# Reading a Helical Binder Against a YaiI/YqxD Family Protein

The surface covered by the binder is a patch of helices and loops on a YaiI/YqxD family protein from *Eremococcus coleocola*. Phenylalanine, leucine, isoleucine and alanine side chains give it a largely greasy middle, while aspartates, a glutamate, a lysine and an arginine supply charge around them. The target sequence shown may be one domain of the full protein.

Target sequence: MIKRILVDGDACPVLVQIIKLTDEFKLPCIVFASFDHYSSRPLPKHVRYQYLSPGPDVVDFAIFKASSAEDLVVTQDYGLASLLLAICYVMHQTGQLYSPENIEILLNQRHHHQVLRRLPKGKRIYTKVNYNLDQFEMKLRQFLRQEQIKVE

Starting binder, 65 residues: SEAESLRLFDLGLPYILDRLRRRSAGDPRIQRLVDRFARRYKRMRRQGASAAEVLRAFREFMDEL

The two are predicted to dock like this:
């Protein structure tokens, strides 16, 4: 049973959804971010930011150091996810759970998504961002419900 | 499993170390730390190190950064 959610907070488009669901399921939520992404926004009492000095991969390493078997980590970083899968649950910002089976495919993909993002601004696929928000909330809720049933 | 954990490290560490090299091109200290850990990791895997030993070595590396 997971006991908290750790978030890679640098450029996380689903943070609102994570905060909503962690409140609903009574889980602590820790958001790791560099000071380059400082936010003065008021936060619910169950949410804590851990701000870190800027530097290469400092947020990723802080998450890895803080993680334990009872965590769910939300990150888009496939390298970090591959390491964390040895410790805990890891979910992509789309709501897809990483697994030992799918992580190799994700790491080896031939940059299909990178090619799409390199297109001119007017030709980018923005609908994936909207679907990712709704789908992420649905998938995280489904995961948390399944974790809750395990306790019962 | 131990084998699964080691496979996950084999997949993820090269990605992370390569990214660290790229992001720290102007920092010789980080470049040396990354190169030293890469060699240590390769040696550990060749010598049959456990997943726990690899995890400990990676944590030591992170502490040096």
């Amino acid at each position: 049973m997971i006991k908290r959610i750790l978030v890679d907070g640098d450029a996380c488009p689903v943070l609102v959804q994570i905060i909503k669901l962690t409140d609903e399921f009574k889980l602590p939520c820790i958001v790791f971010a560099s000071f380059d992404h400082y936010s003065s926004r008021p936060l619910p009492k169950h949410v804590r930011y851990q701000y870190l000095s800027p530097g290469p991969d400092v947020v990723d390493f802080a998450i890895f150091k803080a993680s334990s078997a009872e965590d769910l980590v939300v990150t888009q970083d496939y390298g970090l996810a591959s390491l964390l899968l040895a410790i805990c649950y890891v979910m992509h910002q789309t709501g897809q759970l990483y697994s030992p089976e799918n992580i190799e495919i994700l790491l080896n993909q031939r940059h299909h998504h990178q090619v799409l993002r390199r297109l001119p601004k007017g030709k980018r696929i923005y609908t994936k961002v909207n679907y990712n928000l709704d789908q992420f909330e649905m998938k995280l809720r489904q995961f948390l419900r399944q974790e809750q049933i395990k306790v019962e | 499993s131990e084998a699964e954990s080691l496979r996950l490290f084999d997949l993820g560490l090269p990605y992370i170390l390569d990214r660290l090299r790229r992001r720290s091109a102007g920092d010789p200290r980080i470049q040396r730390l990354v190169d030293r850990f890469a060699r240590r990791y390769k040696r550990m895997r060749r010598q049959g190190a456990s997943a726990a030993e690899v995890l400990r070595a990676f944590r030591e590396f992170m502490d040096e950064l």

Two of the binder's helices, the first and the third, met the target. In the starting model, the first helix ran from binder Glu4, near target Pro100, to binder Arg23, near target Asp57. The third placed binder Leu55, Phe58 and Met62 around target Phe61 and Phe64. The second helix made no steady contact.

Each effect was judged by comparing a structure prediction model's scores for the interfaces, so structures and outcomes alike are computed, not measured. Each mutant was compared with the reference, meaning the best design up to that point.

## 1. Gly12→Asp

Gly12 sat in the binder's first helix, where it only grazed target Gly79, Ser82 and Leu83. The substitution introduced a negative charge. It was predicted to be damaging, and the reference was kept. The new Asp12 did find partners: a hydrogen bond to target Ser82, a salt bridge with target Arg110 and packing against target Leu107. Meanwhile, binder Leu8 lost its contacts with target Leu85 and Ala86, as well as its backbone hydrogen bond to Ser82. Perhaps the polar gains did not repay the lost nonpolar packing.

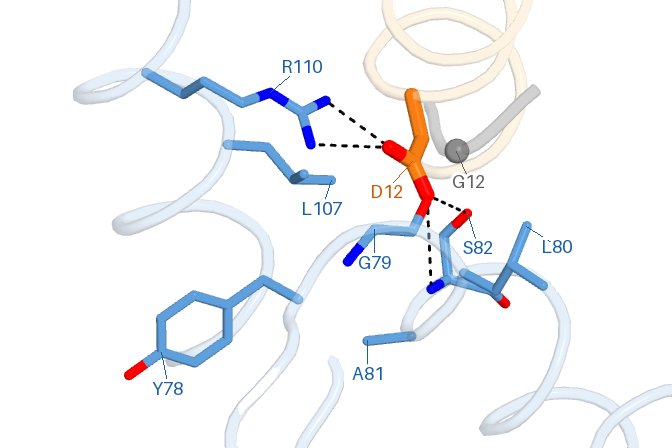
Close-up of binder Gly12→Asp, with the old side chain in gray, the new one in orange and target residues including Ser82, Leu107 and Arg110 in blue. Throughout, dashed lines are the polar contacts of just the one model drawn; only those that persist from model to model count as bonds in the text.

## 2. Leu8→Phe + Leu11→Gln

Both residues lay in the first helix. Leu8 packed against target Leu85, Ala86 and Pro100, and its backbone hydrogen-bonded to target Ser82; Leu11 rested on target Glu104. Predicted affinity was lower for the double mutant, so the reference stood. Phe8 kept all three packing partners and added target Ile103, but the backbone bond was gone. Gln11 merely skimmed Ile103, Glu104 and Leu107, and binder Glu4 lost touch with Pro100. Replacing a nonpolar side chain with a polar one at position 11 may have contributed, though the pair leaves the two effects unseparated.

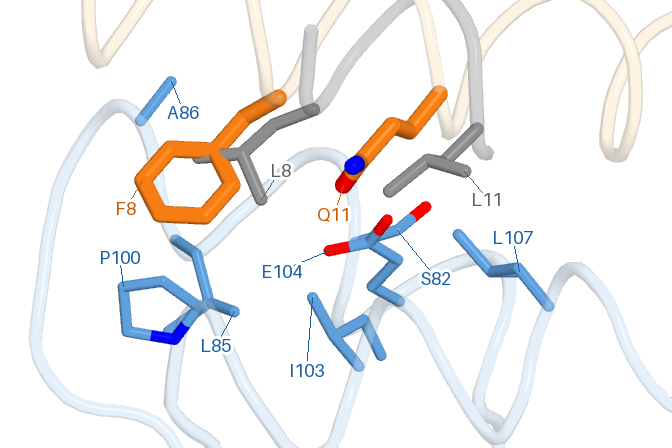
Close-up of binder Leu8→Phe and Leu11→Gln, with target Ser82, Leu85, Ala86, Pro100, Ile103, Glu104 and Leu107.

## 3. Glu4→Phe + Met62→Tyr

Glu4, near the start of the first helix, packed on target Pro100 with the like charge of target Glu101 close by. Met62, in the third helix, touched target Phe61, Phe64 and Lys65. This mutant was also predicted to be damaging and was set aside. Phe4 still packed on Pro100 and no longer carried the like charge, but Tyr62 kept only Phe61. Binder Arg59 gained packing on Phe64, whereas Leu8 lost Ala86 and its backbone hydrogen bond. The reduced contact at position 62 is a plausible cause, but the role of Phe4 cannot be ruled out.

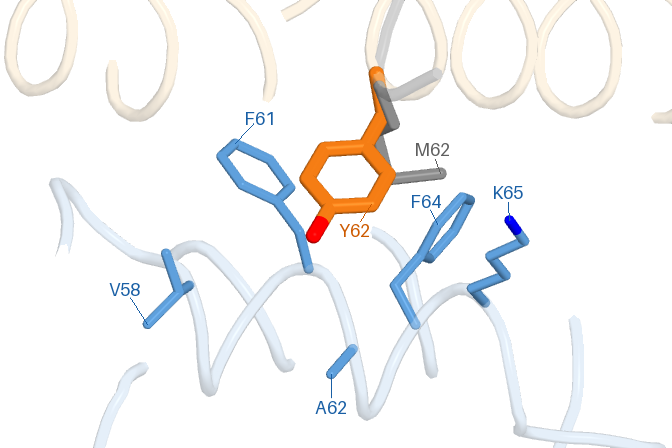
Close-up of binder Met62→Tyr, with target Phe61, Phe64 and Lys65 among the residues drawn.

## 4. Leu8→Gln + Tyr15→Asn

Leu8 was again changed, from the same nonpolar contacts and backbone hydrogen bond described above. Tyr15, farther along the first helix, packed on target Gly79 and Leu107. Predicted affinity was much lower, and the reference was retained. Gln8 still lay against Leu85, Ala86 and Pro100, but the backbone bond to Ser82 had disappeared, and Asn15 scarcely reached Gly79 or Leu107. A likely reason is that two polar side chains replaced a nonpolar one and an aromatic one on a largely greasy surface. How the loss divides between them is unknown.

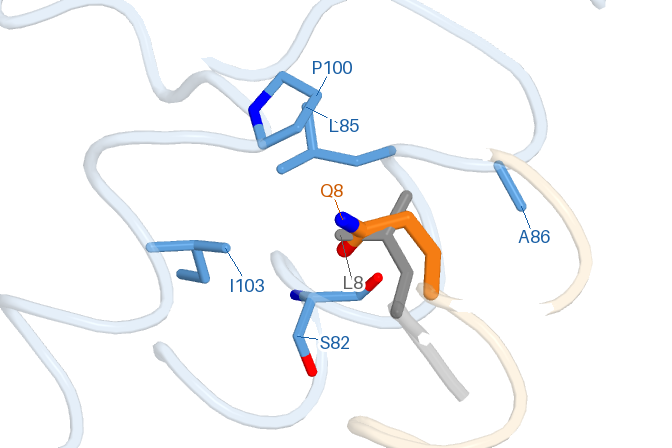
Close-up of binder Leu8→Gln, with target Ser82, Leu85, Ala86, Pro100 and Ile103.

## 5. Ile30→Val + Gln47→Asp

Both positions belonged to the binder's second helix, and neither side chain had a steady contact with the target. The pair was predicted to be tolerated, with affinity essentially unchanged, and the reference did not move. The new residues also lacked steady target contacts. Elsewhere, binder Tyr15 gained a hydrogen bond to target Arg110, without a visible benefit in the prediction. Distance from the interface probably explains the neutral result.

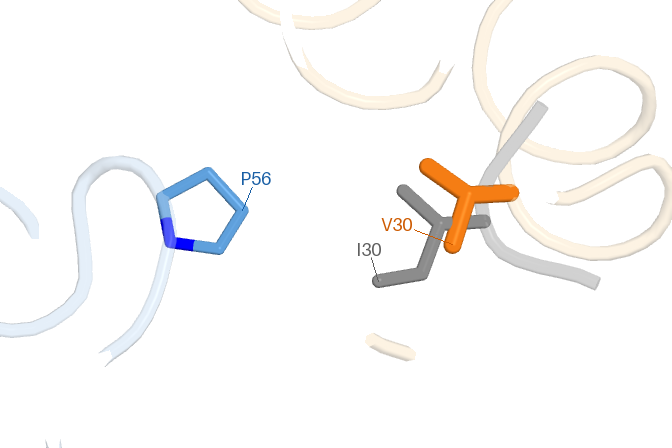
Close-up of binder Ile30→Val, with target Pro56.

## 6. Leu11→Phe + Arg19→Glu

Leu11 packed on target Glu104. Arg19, later in the same helix, formed salt bridges with target Asp57, Asp60 and Asp77. The mutant was predicted to be severely damaging, so nothing was carried forward. Phe11 kept Glu104 and added Leu107, while Glu19 lost every salt bridge and only brushed Asp57. Tyr15 gained a hydrogen bond to Arg110, and Leu8 lost its backbone bond to Ser82. The charge reversal is the likeliest culprit, since it set a negative side chain near three negative ones, although Phe11 was not tested alone.

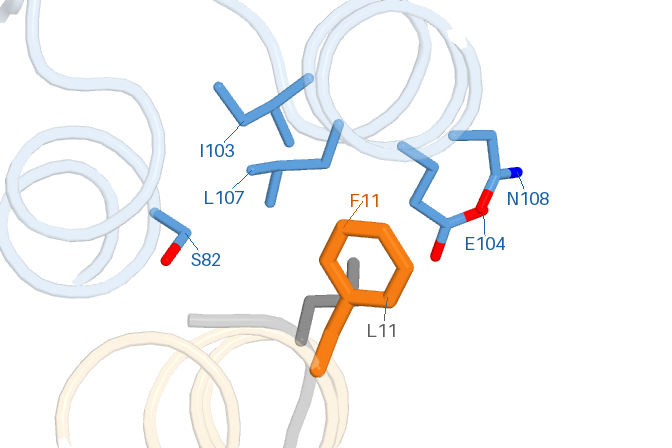
Close-up of binder Leu11→Phe, with target Ser82, Ile103, Glu104, Leu107 and Asn108.

## 7. Arg59→Phe

Arg59, in the third helix, made only slight contact with target Phe64. Exchanging it for Phe was predicted to be tolerated, with no meaningful shift in affinity, and the reference remained in place. Phe59 packed firmly on Phe64, an aromatic side chain against another. Yet the added packing brought no predicted gain, and the contacts do not show why.

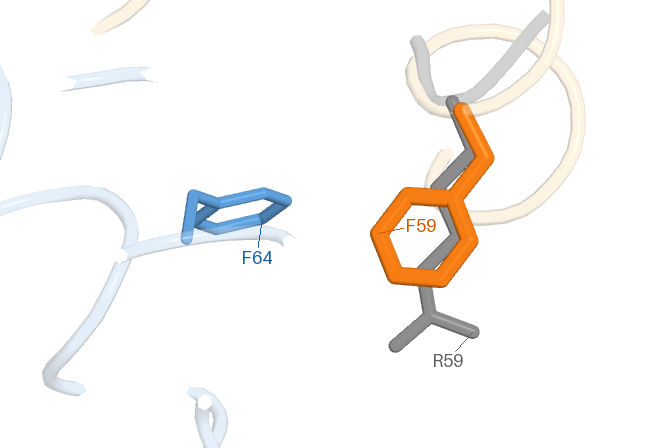
Close-up of binder Arg59→Phe, with target Phe64.

## 8. Ile16→Tyr

Ile16 lay in the first helix, packed against target Phe61, Gly79 and Leu83. With Tyr in its place, predicted affinity was lower, and the reference was unchanged. On paper the mutant gained much: Tyr16 kept all three partners and hydrogen-bonded to target Asp60, Tyr15 reached target Tyr78, Leu55 reached target Ile87, and the Arg59 side chain bonded to the backbone of target Ser67. Against this, Leu8 lost its backbone bond, Leu20 lost Pro56 and Met62 lost Lys65. The larger side chain may have been hard to accommodate without disturbing its neighbors.

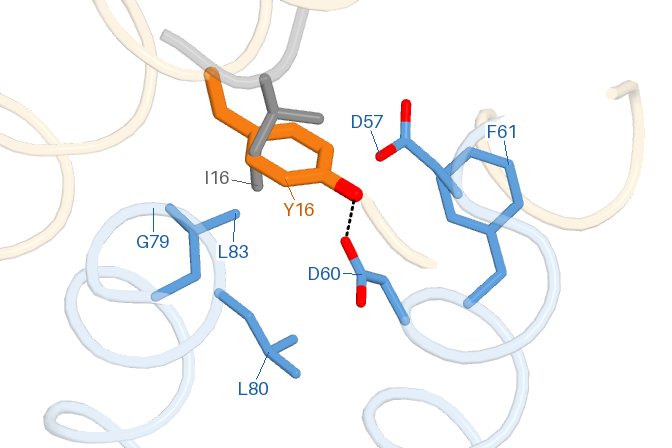
Close-up of binder Ile16→Tyr, with target Asp57, Asp60, Phe61, Gly79, Leu80 and Leu83.

## 9. Leu20→Val + Arg23→Lys

Toward the end of the first helix, Leu20 packed on target Pro56 and Phe61, and Arg23 formed a salt bridge with target Asp57. The pair was predicted to be tolerated, leaving affinity about level and the reference as before. Val20 held Phe61 but exchanged Pro56 for Asp57, while Lys23 kept the salt bridge and packed on Pro56. The result fits the conserved character of the changes: nonpolar stayed nonpolar, and positive stayed positive.

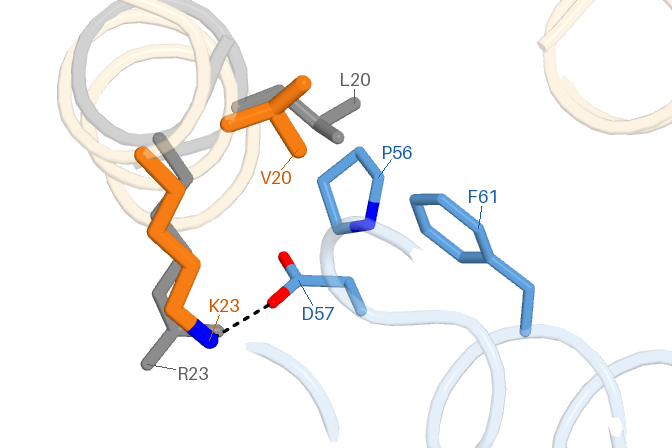
Close-up of binder Leu20→Val and Arg23→Lys, with target Pro56, Asp57 and Phe61.

## 10. Glu4→Ile + Ser5→Asp

Glu4 packed on target Pro100 near the like-charged Glu101, and its neighbor Ser5 lightly touched target Ala86. Together the substitutions were predicted to be damaging, and the reference was kept. Ile4 packed on Ala86 instead of Pro100, Asp5 had no steady partner, and Leu8 lost both Ala86 and its backbone hydrogen bond. A charge introduced near nonpolar Ala86 may have been unfavorable, but the mutant does not separate Asp5 from Ile4.

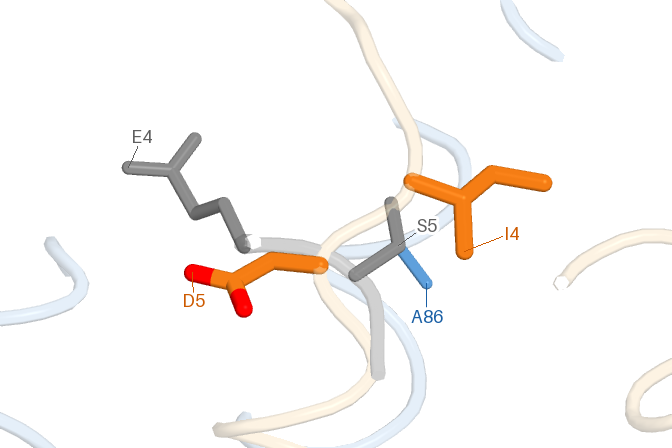
Close-up of binder Glu4→Ile and Ser5→Asp, with the old binder laid onto the new pose and target Ala86 drawn.

## 11. Ser5→Ala

Here Ser5, with its light touch on target Ala86, was changed alone. The substitution was predicted to be tolerated, with affinity much the same, and the reference stayed. Ala5 touched Ala86 just as lightly. One small side chain had replaced another, and the hydroxyl group of Ser5 seems to have contributed little.

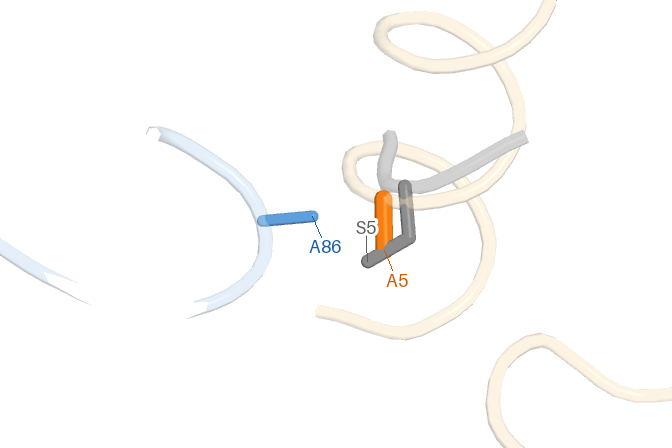
Close-up of binder Ser5→Ala, with target Ala86.

## 12. Ile30→Val

This mutant isolated one half of an earlier pair. Ile30, in the second helix, had no steady target contact. Predicted affinity was again practically unchanged, and the reference was not replaced. Val30 likewise made no steady contact, as expected for a modest change in size away from the interface. Taken with the earlier pair, the result suggests that Gln47→Asp had little effect either.

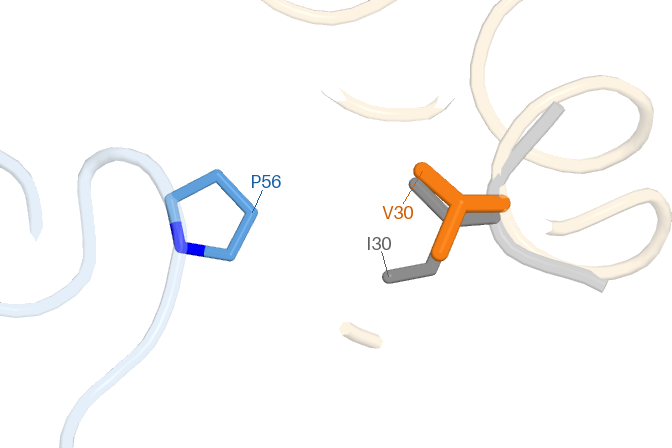
Close-up of binder Ile30→Val, with target Pro56.

## 13. Phe58→Thr

Phe58, in the third helix, packed on target Phe61, Phe64 and Leu83. Replacing it with Thr was predicted to be advantageous, and this mutant became the new reference. Thr58 itself kept only Phe64. Around it, however, Leu55 gained Ile87, and Arg59 packed on Phe64 while its side chain hydrogen-bonded to the backbone of Ser67. The backbone bond from Leu8 to Ser82 was lost. The smaller side chain may have let its neighbors settle better, an inference that the direct contacts at position 58 would not have suggested.

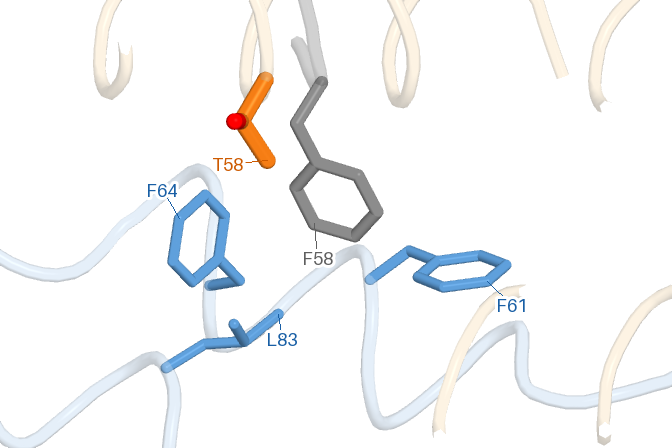
Close-up of binder Phe58→Thr, with target Phe61, Phe64 and Leu83.

## 14. Leu8→Met

In the new reference, Leu8 still packed on target Leu85, Ala86 and Pro100, but without its backbone hydrogen bond. Met at this position was predicted to be tolerated, with no clear change in affinity, so the Thr58 design remained the reference. Met8 held the same three partners and added Ile103, and the Ser5 side chain gained a hydrogen bond to the backbone of Ala86. One nonpolar side chain had probably served about as well as the other.

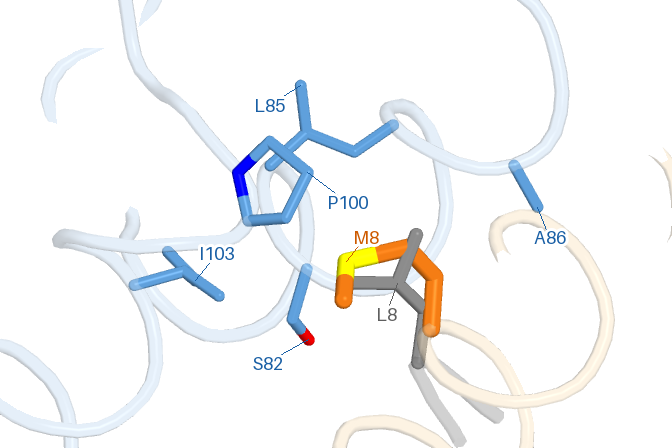
Close-up of binder Leu8→Met, with target Ser82, Leu85, Ala86, Pro100 and Ile103.

## 15. Leu55→Ile + Met62→Phe

Both residues lay in the third helix. Leu55 packed on target Phe64 and Ile87, and Met62 on target Phe61, Phe64 and Lys65. The pair was predicted to be advantageous, and both substitutions were carried forward alongside Thr58. Ile55 and Phe62 kept exactly the partners of their predecessors, while the Leu8 backbone regained its hydrogen bond to Ser82. An aromatic ring at position 62 may suit the two target phenylalanines, but the share owed to Ile55 is unknown.

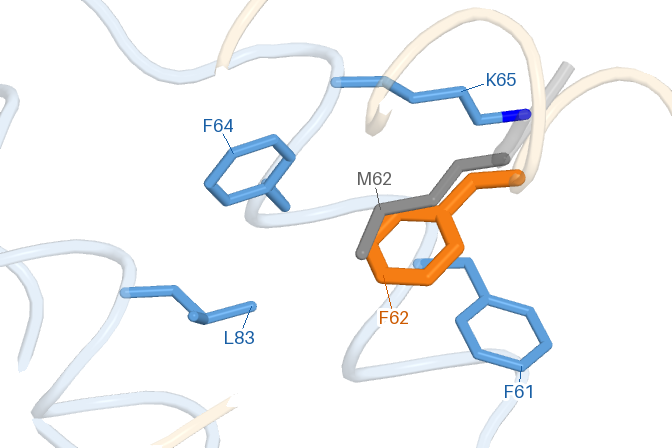
Close-up of binder Met62→Phe, with target Phe61, Phe64, Lys65 and Leu83.

## 16. Phe9→Leu + Phe62→Trp

Phe9, in the first helix, packed on target Phe64, Leu83 and Ala86; Phe62, newly part of the reference, packed on target Phe61, Phe64 and Lys65. Predicted affinity was lower for this mutant, and the reference was kept. Leu9 retained only Ala86, and Trp62 lost Lys65. Leu11 gained Leu107, and the Arg59 side chain bonded to the backbone of Phe64, but Leu8 lost its backbone bond and Arg23 lost Pro56. The smaller, non-aromatic Leu9 plausibly cost packing, though Trp62 may share the blame.

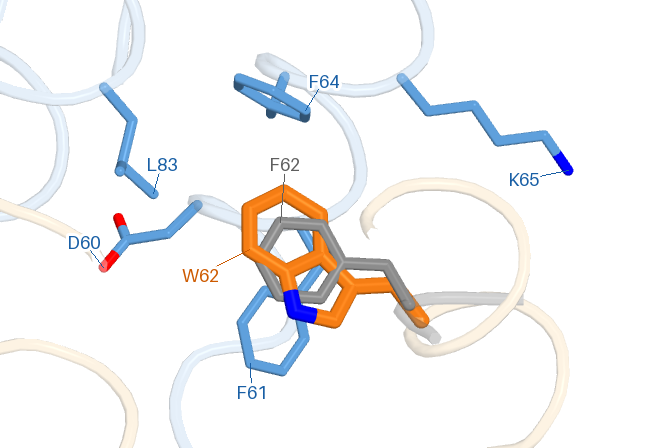
Close-up of binder Phe62→Trp, with target Asp60, Phe61, Phe64, Lys65 and Leu83.

## The final design

The best design carried Leu55→Ile, Phe58→Thr and Met62→Phe, and its predicted affinity was far higher than that of the starting binder. Whether it binds in reality is unknown.

Final binder: SEAESLRLFDLGLPYILDRLRRRSAGDPRIQRLVDRFARRYKRMRRQGASAAEVIRATREFFDEL

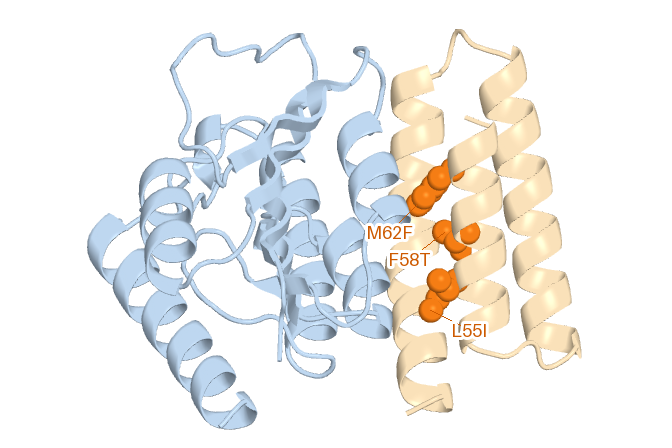
The whole final complex, with the target in pale blue, the binder in pale orange and the side chains that differ from the start as orange spheres.

## What this target wants from a binder

The predictions favor a first helix that is nonpolar where it meets the greasy patch. At position 8, Leu and Met performed alike beside target Leu85, Ala86 and Pro100, while Phe and Gln appeared only in weaker pairs. Ile16 was preferred to Tyr, and Gly12 to Asp, even though both replacements gained polar contacts. Keeping Phe9, Leu11 and Tyr15 is the cautious choice, since their replacements were tested only in losing pairs.

Near target Asp57, Asp60 and Asp77, the binder should be positive. Arg19 made three salt bridges, and the pair that reversed its charge fared very badly. At position 23, either Arg or Lys appears to serve, just as Leu or Val does at position 20.

On the third helix, the predictions favor Thr over Phe at position 58, the clearest single gain. Phe at 62 and Ile at 55 succeeded together, whereas Tyr and Trp at 62 appeared in weaker pairs. Position 59 accepted Arg or Phe.

Position 5 accepted a small residue, Ser or Ala, and Asp there is best avoided, with some doubt. Glu4 is safest left alone, despite the nearby like charge, because both pairs that replaced it did worse. Above all, a longer list of contacts did not guarantee a better prediction: what neighboring side chains lost or gained often mattered too.